The surface this nanobody covered on its target, 4a-hydroxytetrahydrobiopterin dehydratase from Paracoccus liaowanqingii, was a mostly helical face running out to the C-terminus, with tryptophan and leucine side chains flanked by charged ones. All structures and outcomes here were computed, and no affinity was measured.

Target sequence: MRGRPAMSTAPAPSAWTRSATGARGAGSATTCWRWPRRCCDGPPREMPMTHPDPAAPDLASRTCTPCAAGTAPHDAATADRMLAGLTGWRMSDDARAITRRLEVKGFAKAVELANLAAWLGNRQGHHPDIAFGWGYCAVTFTTHAAGGLTDNDFICAARLDALLA

Starting nanobody: QVQLQESGGGLVQPGGSLRLSCTASESISKFVIIGWYRQISGKERELVARILIIFDSPDYSDSVKGRFTITRDNTKNTVYLQMNSLKRGDTAVYYCNAKSEFATGPGGIWGQGTQVTVSS

Predicted structure:
């Protein structure tokens, strides 16, 4: 996809490395979607704030493996521990999926992110569900064969994060 | 291990131009994303421009859009950043970064950086 440098689609700088934006957002006043301030709701209880950039390099270095039928999904406690190694991902209420919603300007950038996530899924042999529209792309990982979350979901999420960093 | 070498930095007056080069020790077609980041003194490193090699799709931060252009030359294993209409606020160390499908380090592979100084 060529010829789009003139679009005002460049992500806000907050999309890449500001203040370890891993959840924190930057500056004194944060945006409503950003973690440290959040509009009206107190932050969720989270790990101690010793490292605002909790990327999980060991996850991103791992390779997805085929998931056999009958593989048990992680229980919620295991899934929570693995989620703690990621930034910007949220677990579903039933602990069967994780989703990252990326906010961007316009539709063309959302399509580009969707294509990147799809490409990664094909390369890893583990595919996300992708929803996108004007201004956003949401990537969801779950392991259908297991009926929930497996290591593959977290590995692929970490790999996507590494590409976007 | 793949290495990235930046060049082309220097001192330039406001309104001037520079072209940065990032040469990889291997074919750049093996990467997914190659981009330029900068670190302004006292601030965190920020994305300036990147090109998704797999889609030939450039992307720019708002602060440089319209002034900077990222291009590539596969035959020279090089990605360029043409910087026009430079402003004092563009003064920074510029780093090349490459991300591959198999990158295992945080944020991919980094060059050593090249200083760009915009000063009258």
């Amino acid at each position: 996809m060529r010829g789009r440098p003139a679009m005002s689609t460049a992500p806000a700088p907050s999309a890449w490395t500001r203040s370890a934006t891993g959840a924190r957002g930057a500056g004194s006043a944060t945006t409503c979607w950003r973690w440290p301030r959040r509009c009206c709701d107190g932050p969720p209880r989270e790990m101690p704030m010793t490292h605002p950039d909790p990327a999980a390099p060991d996850l991103a270095s791992r390779t997805c493996t085929p998931c056999a039928a009958g593989t048990a999904p992680h229980d919620a406690a295991t899934a929570d521990r693995m989620l703690a190694g990621l930034t910007g991902w949220r677990m579903s209420d039933d602990a069967r999926a994780i989703t990252r919603r990326l906010e961007v300007k316009g539709f063309a950038k959302a399509v580009e992110l969707a294509n990147l996530a799809a490409w990664l899924g094909n390369r890893q042999g583990h595919h996300p569900d992708i929803a996108f529209g004007w201004g956003y792309c949401a990537v969801t990982f779950t392991t259908h064969a297991a009926g929930g979350l497996t290591d593959n979901d977290f590995i692929c999420a970490a790999r996507l994060d590494a590409l976007l960093a | 291990q793949v290495q990235l070498q930046e060049s082309g930095g220097g001192l330039v007056q406001p309104g001037g131009s520079l072209r940065l080069s990032c040469t990889a020790s291997e074919s750049i077609s093996k990467f997914v994303i190659i981009g330029w980041y900068r670190q302004i003194s006292g601030k965190e490193r920020e994305l300036v421009a990147r090109i998704l090699i797999i889609f030939d799709s450039p992307d720019y931060s708002d602060s440089v859009k319209g002034r900077f252009t990222i291009t590539r030359d596969n035959t020279k294993n090089t990605v360029y950043l043409q910087m026009n209409s430079l402003k004092r606020g563009d003064t920074a160390v510029y780093y090349c970064n490459a991300k591959s499908e198999f990158a295992t380090g945080p944020g991919g592979i980094w060059g050593q950086g090249t200083q760009v100084t915009v000063s009258s």

Numbering runs sequentially along each chain, without an antibody scheme. In the starting model, binder Val32 and Ile33 in CDR1 and Leu52, Ile54 and Phe55 in CDR2 together covered target Leu116, Trp119 and Leu163. Binder Asp59, Asp62 and Glu101 formed salt bridges with target Lys109, Lys105 and Arg123, respectively.

## Design 1: Arg50→Phe

Introducing Arg50→Phe into CDR2 raised the binder's predicted affinity. The arginine had only grazed target Leu164, whereas the phenylalanine lay against target Met1, Arg2 and Trp16 in a different binding pose. An aromatic ring probably suited the tryptophan's surroundings better than a charge did. This became the running best.

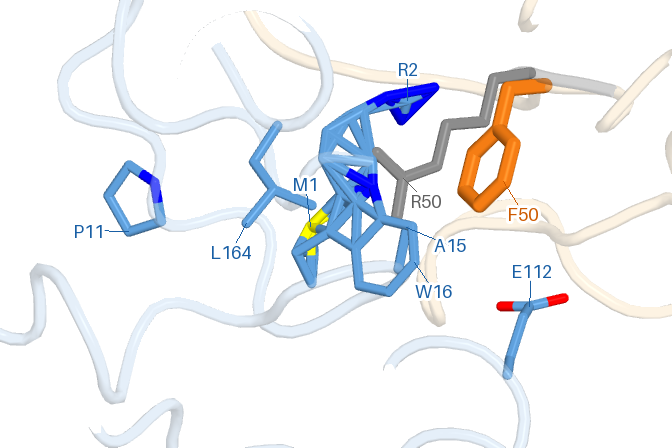
Arg50→Phe, with the old side chain gray, the new one orange, and target residues including Met1, Arg2, Trp16 and Leu164 blue. Throughout, dashed lines are the polar contacts of just the one model drawn; the text counts only contacts that most of the models share.

## Design 2: Ala103→Leu

For Ala103→Leu in CDR3, the predicted outcome was a large loss of affinity. The alanine had rested on target Ala60, and the variant could not be placed reliably. Leucine may have been too bulky there, though no contacts were available to confirm it. Alanine stayed.

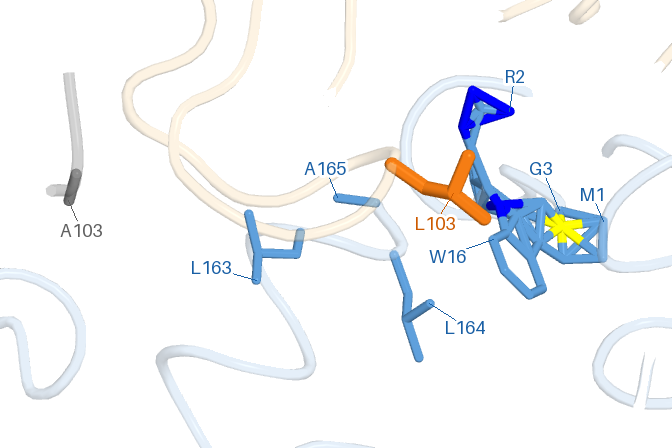
Ala103→Leu laid onto the earlier pose, with target residues including Met1, Trp16 and Leu163.

## Design 3: Ser57→Gly and Asp59→Asn

Take Ser57→Gly with Asp59→Asn, both in CDR2. The pair hurt predicted binding and was dropped. Glycine lost the serine's hydrogen bond to target Glu112. Asparagine replaced the aspartate's repulsion from Glu112 with a hydrogen bond, but gave up its packing and salt bridge with target Lys109. The pose shifted, and the losses apparently outweighed the gain.

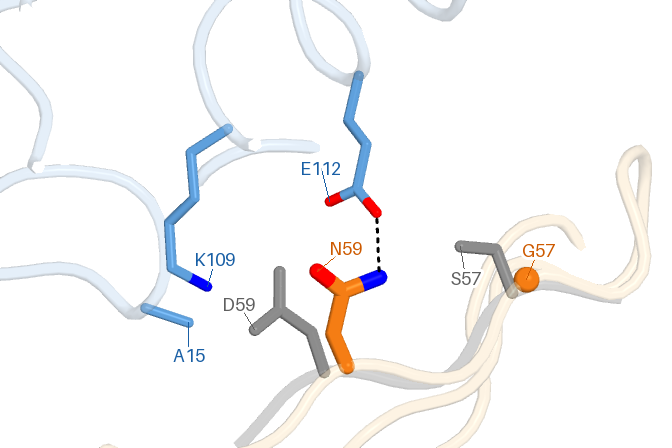
Ser57→Gly and Asp59→Asn with target Ala15, Lys109 and Glu112.

## Design 4: Val32→Trp and Glu101→Ile

The binder carrying Val32→Trp in CDR1 and Glu101→Ile in CDR3 fell far short of the running best in predicted binding. Val32 had touched target Trp119 and Leu163. Glu101 had lain against target Trp119 and Arg123, forming a salt bridge to the latter and a backbone hydrogen bond to target Arg159. No dependable pose emerged. Crowding, the lost charge or both could have been responsible, and neither substitution was kept.

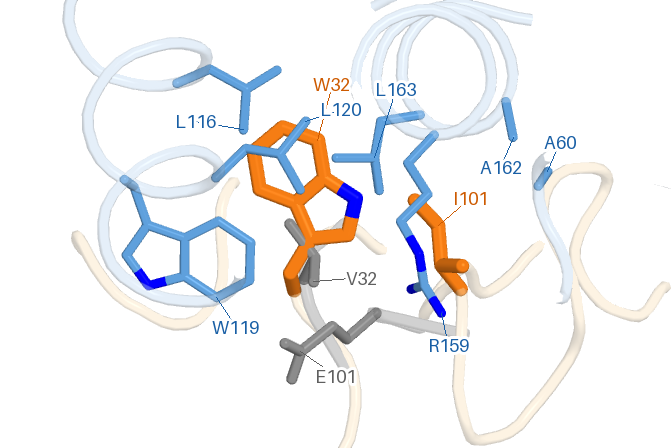
Val32→Trp and Glu101→Ile laid onto the earlier pose, with target residues including Trp119, Arg159 and Leu163.

## Design 5: Ile54→Pro

Set against the running best, the Ile54→Pro variant was superior in predicted binding and replaced it. Both side chains at this CDR2 position sat on target Trp119, but the pose shifted and binder Asp59 gained packing against target Glu112. Proline restricts the backbone, so it may have steadied the loop while still offering the tryptophan a nonpolar ring.

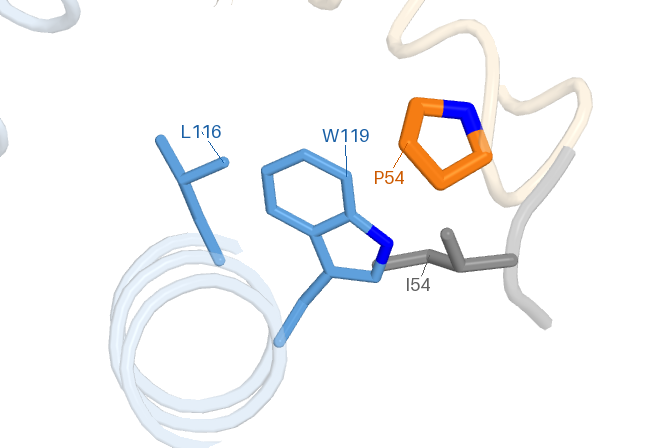
Ile54→Pro with target Leu116 and Trp119.

## Design 6: Leu52→Val

Putting Leu52→Val into CDR2 sharply lowered predicted affinity. Leucine had reached both target Trp16 and Glu112, while valine, one carbon shorter, only brushed Trp16. The pose moved, and binder Asp59 lost its packing on Glu112 too. Reach seemed to matter here, and leucine stayed.

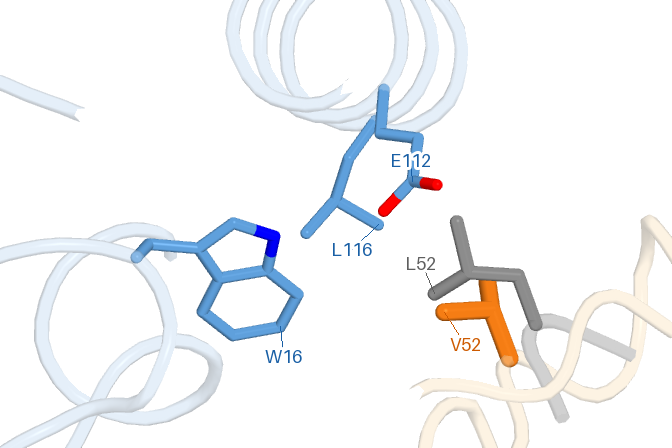
Leu52→Val with target Trp16, Glu112 and Leu116.

## Design 7: Phe102→Asn

The prediction for Phe102→Asn in CDR3 was essentially unchanged affinity. Phenylalanine had leaned on target Arg159, which asparagine hardly reached, and in the shifted pose binder Leu52 lost its packing on target Trp16. The contacts did not explain why these losses cost so little. The running best was retained.

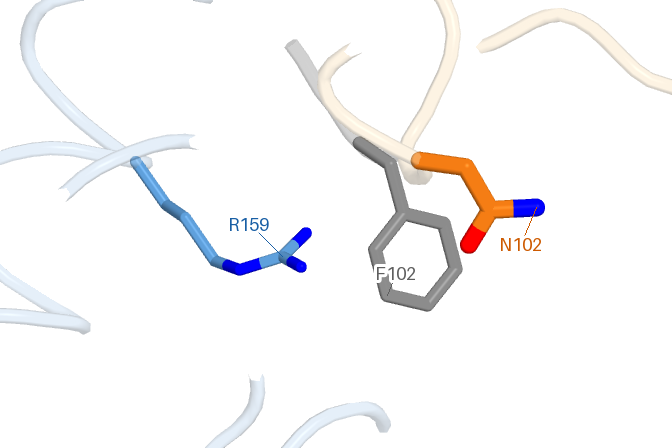
Phe102→Asn beside target Arg159, with the old binder laid onto the new pose.

## Design 8: Phe55→Leu

Consider Phe55→Leu in CDR2. It badly hurt predicted binding and was discarded. Phenylalanine had spanned target Asn115 and Trp119, but leucine kept only Asn115 as the pose shifted. The broad ring probably met the tryptophan in a way that a smaller aliphatic group could not.

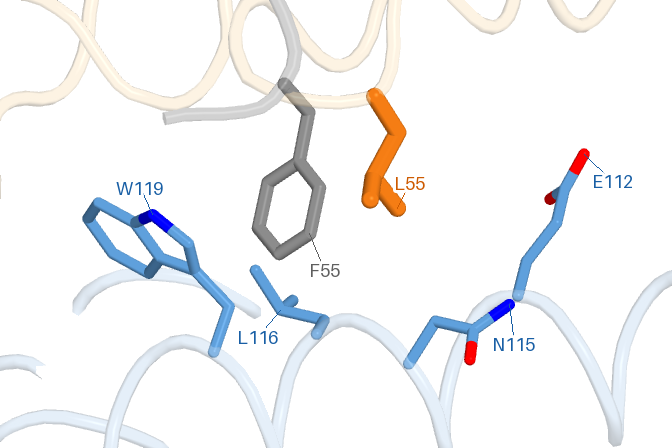
Phe55→Leu with target Glu112, Asn115, Leu116 and Trp119.

## Design 9: Ile33→Lys and Phe55→His

With Ile33→Lys in CDR1 and Phe55→His in CDR2, the binder greatly underperformed the running best in modelled binding. Ile33 had contacted target Trp16 and Leu163, and Phe55 target Asn115 and Trp119. The variant had no trustworthy placement. Both substitutions brought polarity to largely nonpolar contacts, so either could have done the damage, and both were dropped.

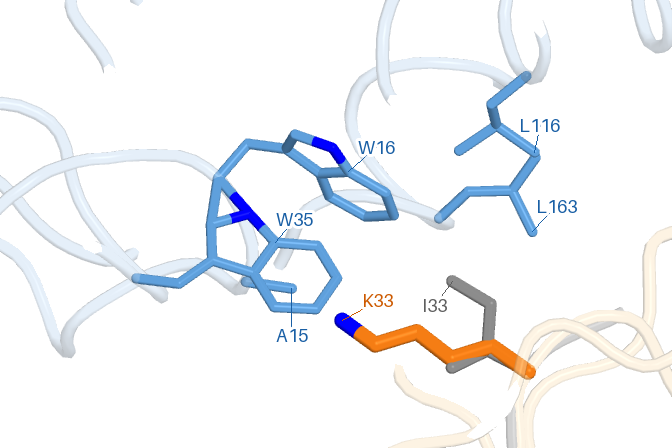
Ile33→Lys laid onto the earlier pose, with target residues including Trp16, Leu116 and Leu163.

## Design 10: Leu52→Gly

Compared with the running best, the Leu52→Gly variant was far inferior in predicted binding and was set aside. Glycine removed the side chain that had bridged target Trp16 and Glu112, and the binder's position became uncertain. A gap in the interface or a looser CDR2 would be plausible reasons.

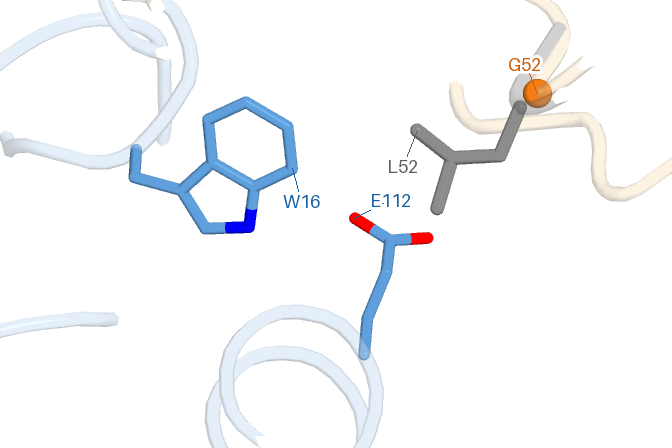
Leu52→Gly laid onto the earlier pose, with target Trp16 and Glu112.

## Design 11: Leu52→Asp

Introducing Leu52→Asp greatly lowered predicted affinity, again leaving no reliable pose. Aspartate would offer target Trp16 little nonpolar surface and put a negative charge near target Glu112, so it likely suited neither of leucine's partners. Leucine remained.

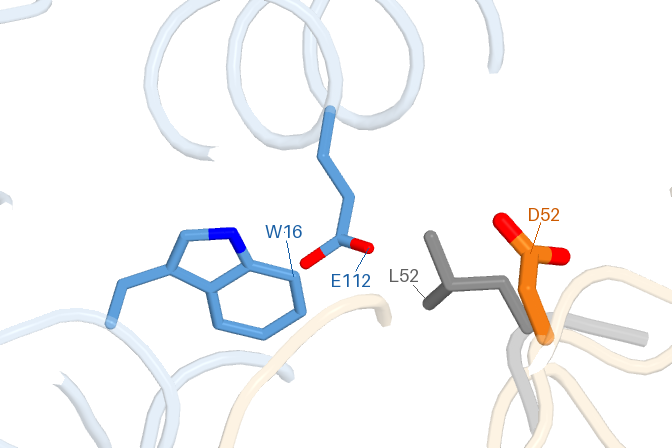
Leu52→Asp laid onto the earlier pose, with target Trp16 and Glu112.

## Design 12: Ser57→Gly

For Ser57→Gly alone, the predicted outcome was a loss of affinity, so serine was kept. By now it only skimmed target Glu112, and glycine made no lasting contact. The pose shifted, and binder Ala103 came away from target Ala60. With so little direct contact at stake, added flexibility in CDR2 may have been the cause.

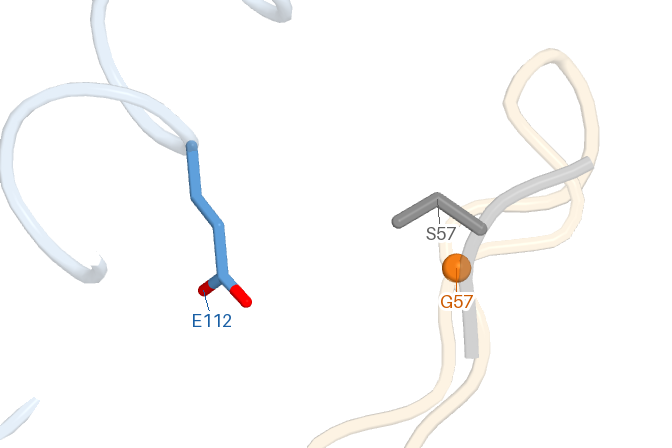
Ser57→Gly beside target Glu112.

## Design 13: Phe102→Asn and Ala103→Pro

Now take Phe102→Asn with Ala103→Pro. This CDR3 pair helped predicted binding, and both were carried forward. In a shifted pose, Asn102 hydrogen-bonded to target Arg159 where phenylalanine had packed, while Pro103 kept target Ala60 and added Ala162. Since the asparagine alone had been neutral, the compact proline probably made the difference, directly or by positioning its neighbour.

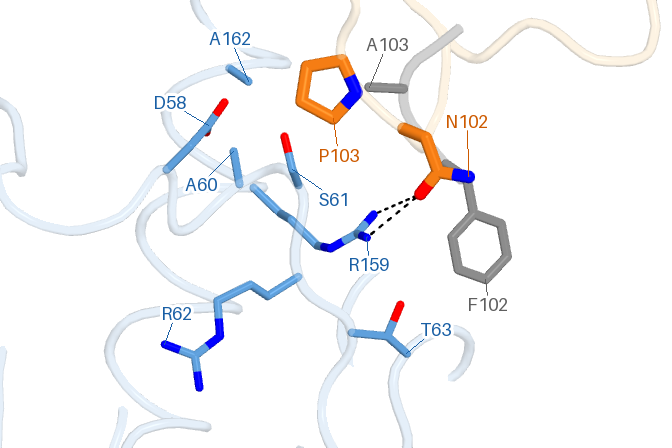
Phe102→Asn and Ala103→Pro with target residues including Ala60, Ser61, Arg159 and Ala162.

## Design 14: Phe31→Leu and Pro58→Thr

Carrying Phe31→Leu in CDR1 and Pro58→Thr in CDR2, the binder outperformed the running best in predicted binding and took its place. Before and after, position 31 had no steady partner and position 58 merely grazed target Glu112. As the pose shifted, binder Phe55 gained target Leu116, and binder Glu101 lost a hydrogen bond to target Gln124. The benefit looked indirect and could not be assigned to either substitution.

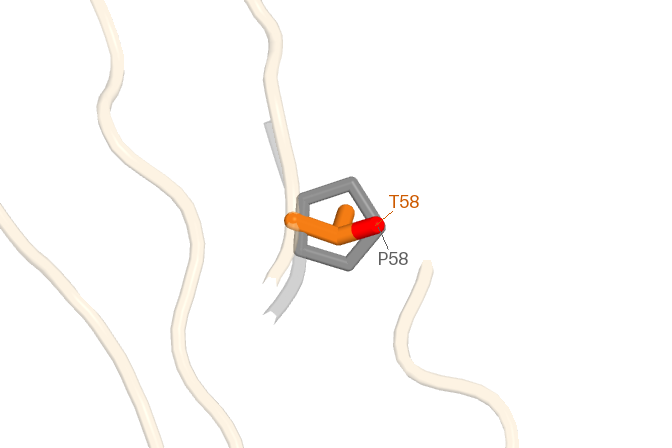
Pro58→Thr, with no target residue near enough to be drawn.

## Design 15: Leu52→Val

Set against this updated running best, the Leu52→Val variant was inferior in predicted binding and was not kept. Valine held on to target Trp16 this time, perhaps explaining the milder loss than in design 6. It still lacked leucine's contact with target Glu112, and binder Asp59 again lost its packing there.

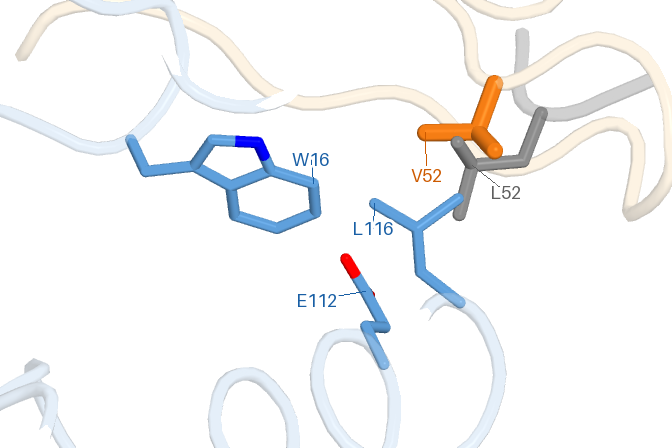
Leu52→Val with target Trp16, Glu112 and Leu116.

## Design 16: Phe50→Trp

Introducing Phe50→Trp into CDR2 lowered predicted affinity. Phenylalanine had by now settled on target Ala15 and Trp16, while tryptophan touched Ala15 and Lys109 in a shifted pose. Binder Ser57 regained its hydrogen bond to target Glu112, and binder Asp59 lost both its packing and its repulsion there. Losing the Trp16 contact plausibly tipped the balance, and phenylalanine stayed.

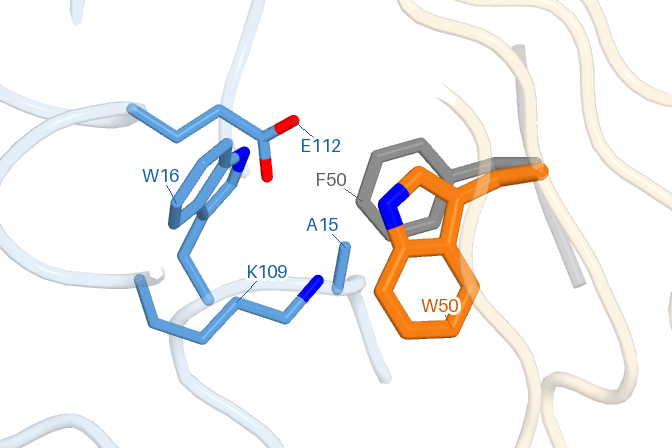
Phe50→Trp with target Ala15, Trp16, Lys109 and Glu112.

## What the predictions favored

The overall best was design 14, carrying Phe31→Leu, Arg50→Phe, Ile54→Pro, Pro58→Thr, Phe102→Asn and Ala103→Pro. Its predicted binding was far better than the starting nanobody's, and its interface was modelled with confidence.

Final sequence: QVQLQESGGGLVQPGGSLRLSCTASESISKLVIIGWYRQISGKERELVAFILIPFDSTDYSDSVKGRFTITRDNTKNTVYLQMNSLKRGDTAVYYCNAKSENPTGPGGIWGQGTQVTVSS

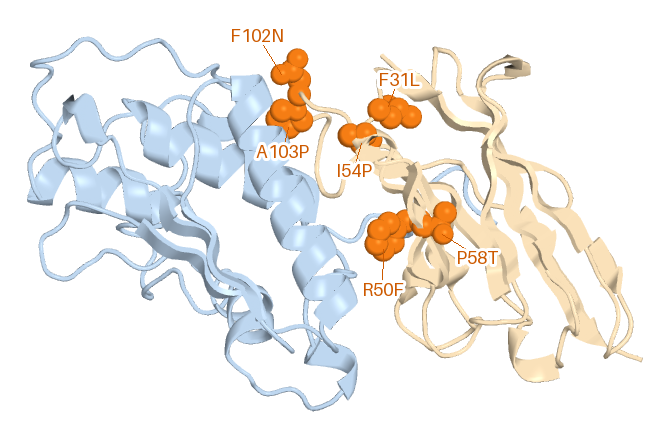
The final complex, with the target pale blue, the binder pale orange and side chains that differ from the start as orange spheres.

The predictions favored close nonpolar cover for the target's two interface tryptophans: binder Ile33, Phe50 and Leu52 on Trp16, and binder Val32, Pro54 and Phe55 on Trp119. Shape mattered as well as hydrophobicity, since phenylalanine beat tryptophan at 50 and leucine at 55, and leucine beat every replacement tried at 52.

Around that core, the best model kept binder Asp59, Asp62 and Glu101 paired with target Lys109, Lys105 and Arg123, and binder Lys99 hydrogen-bonded to the backbone of target Ala165, though none was tested alone. In CDR3, the predictions favored a compact proline at 103 beside a hydrogen-bonding asparagine at 102. They argued against shortening or charging the binder's hydrophobic core, placing glycine at 57, or putting a side chain as large as leucine at 103.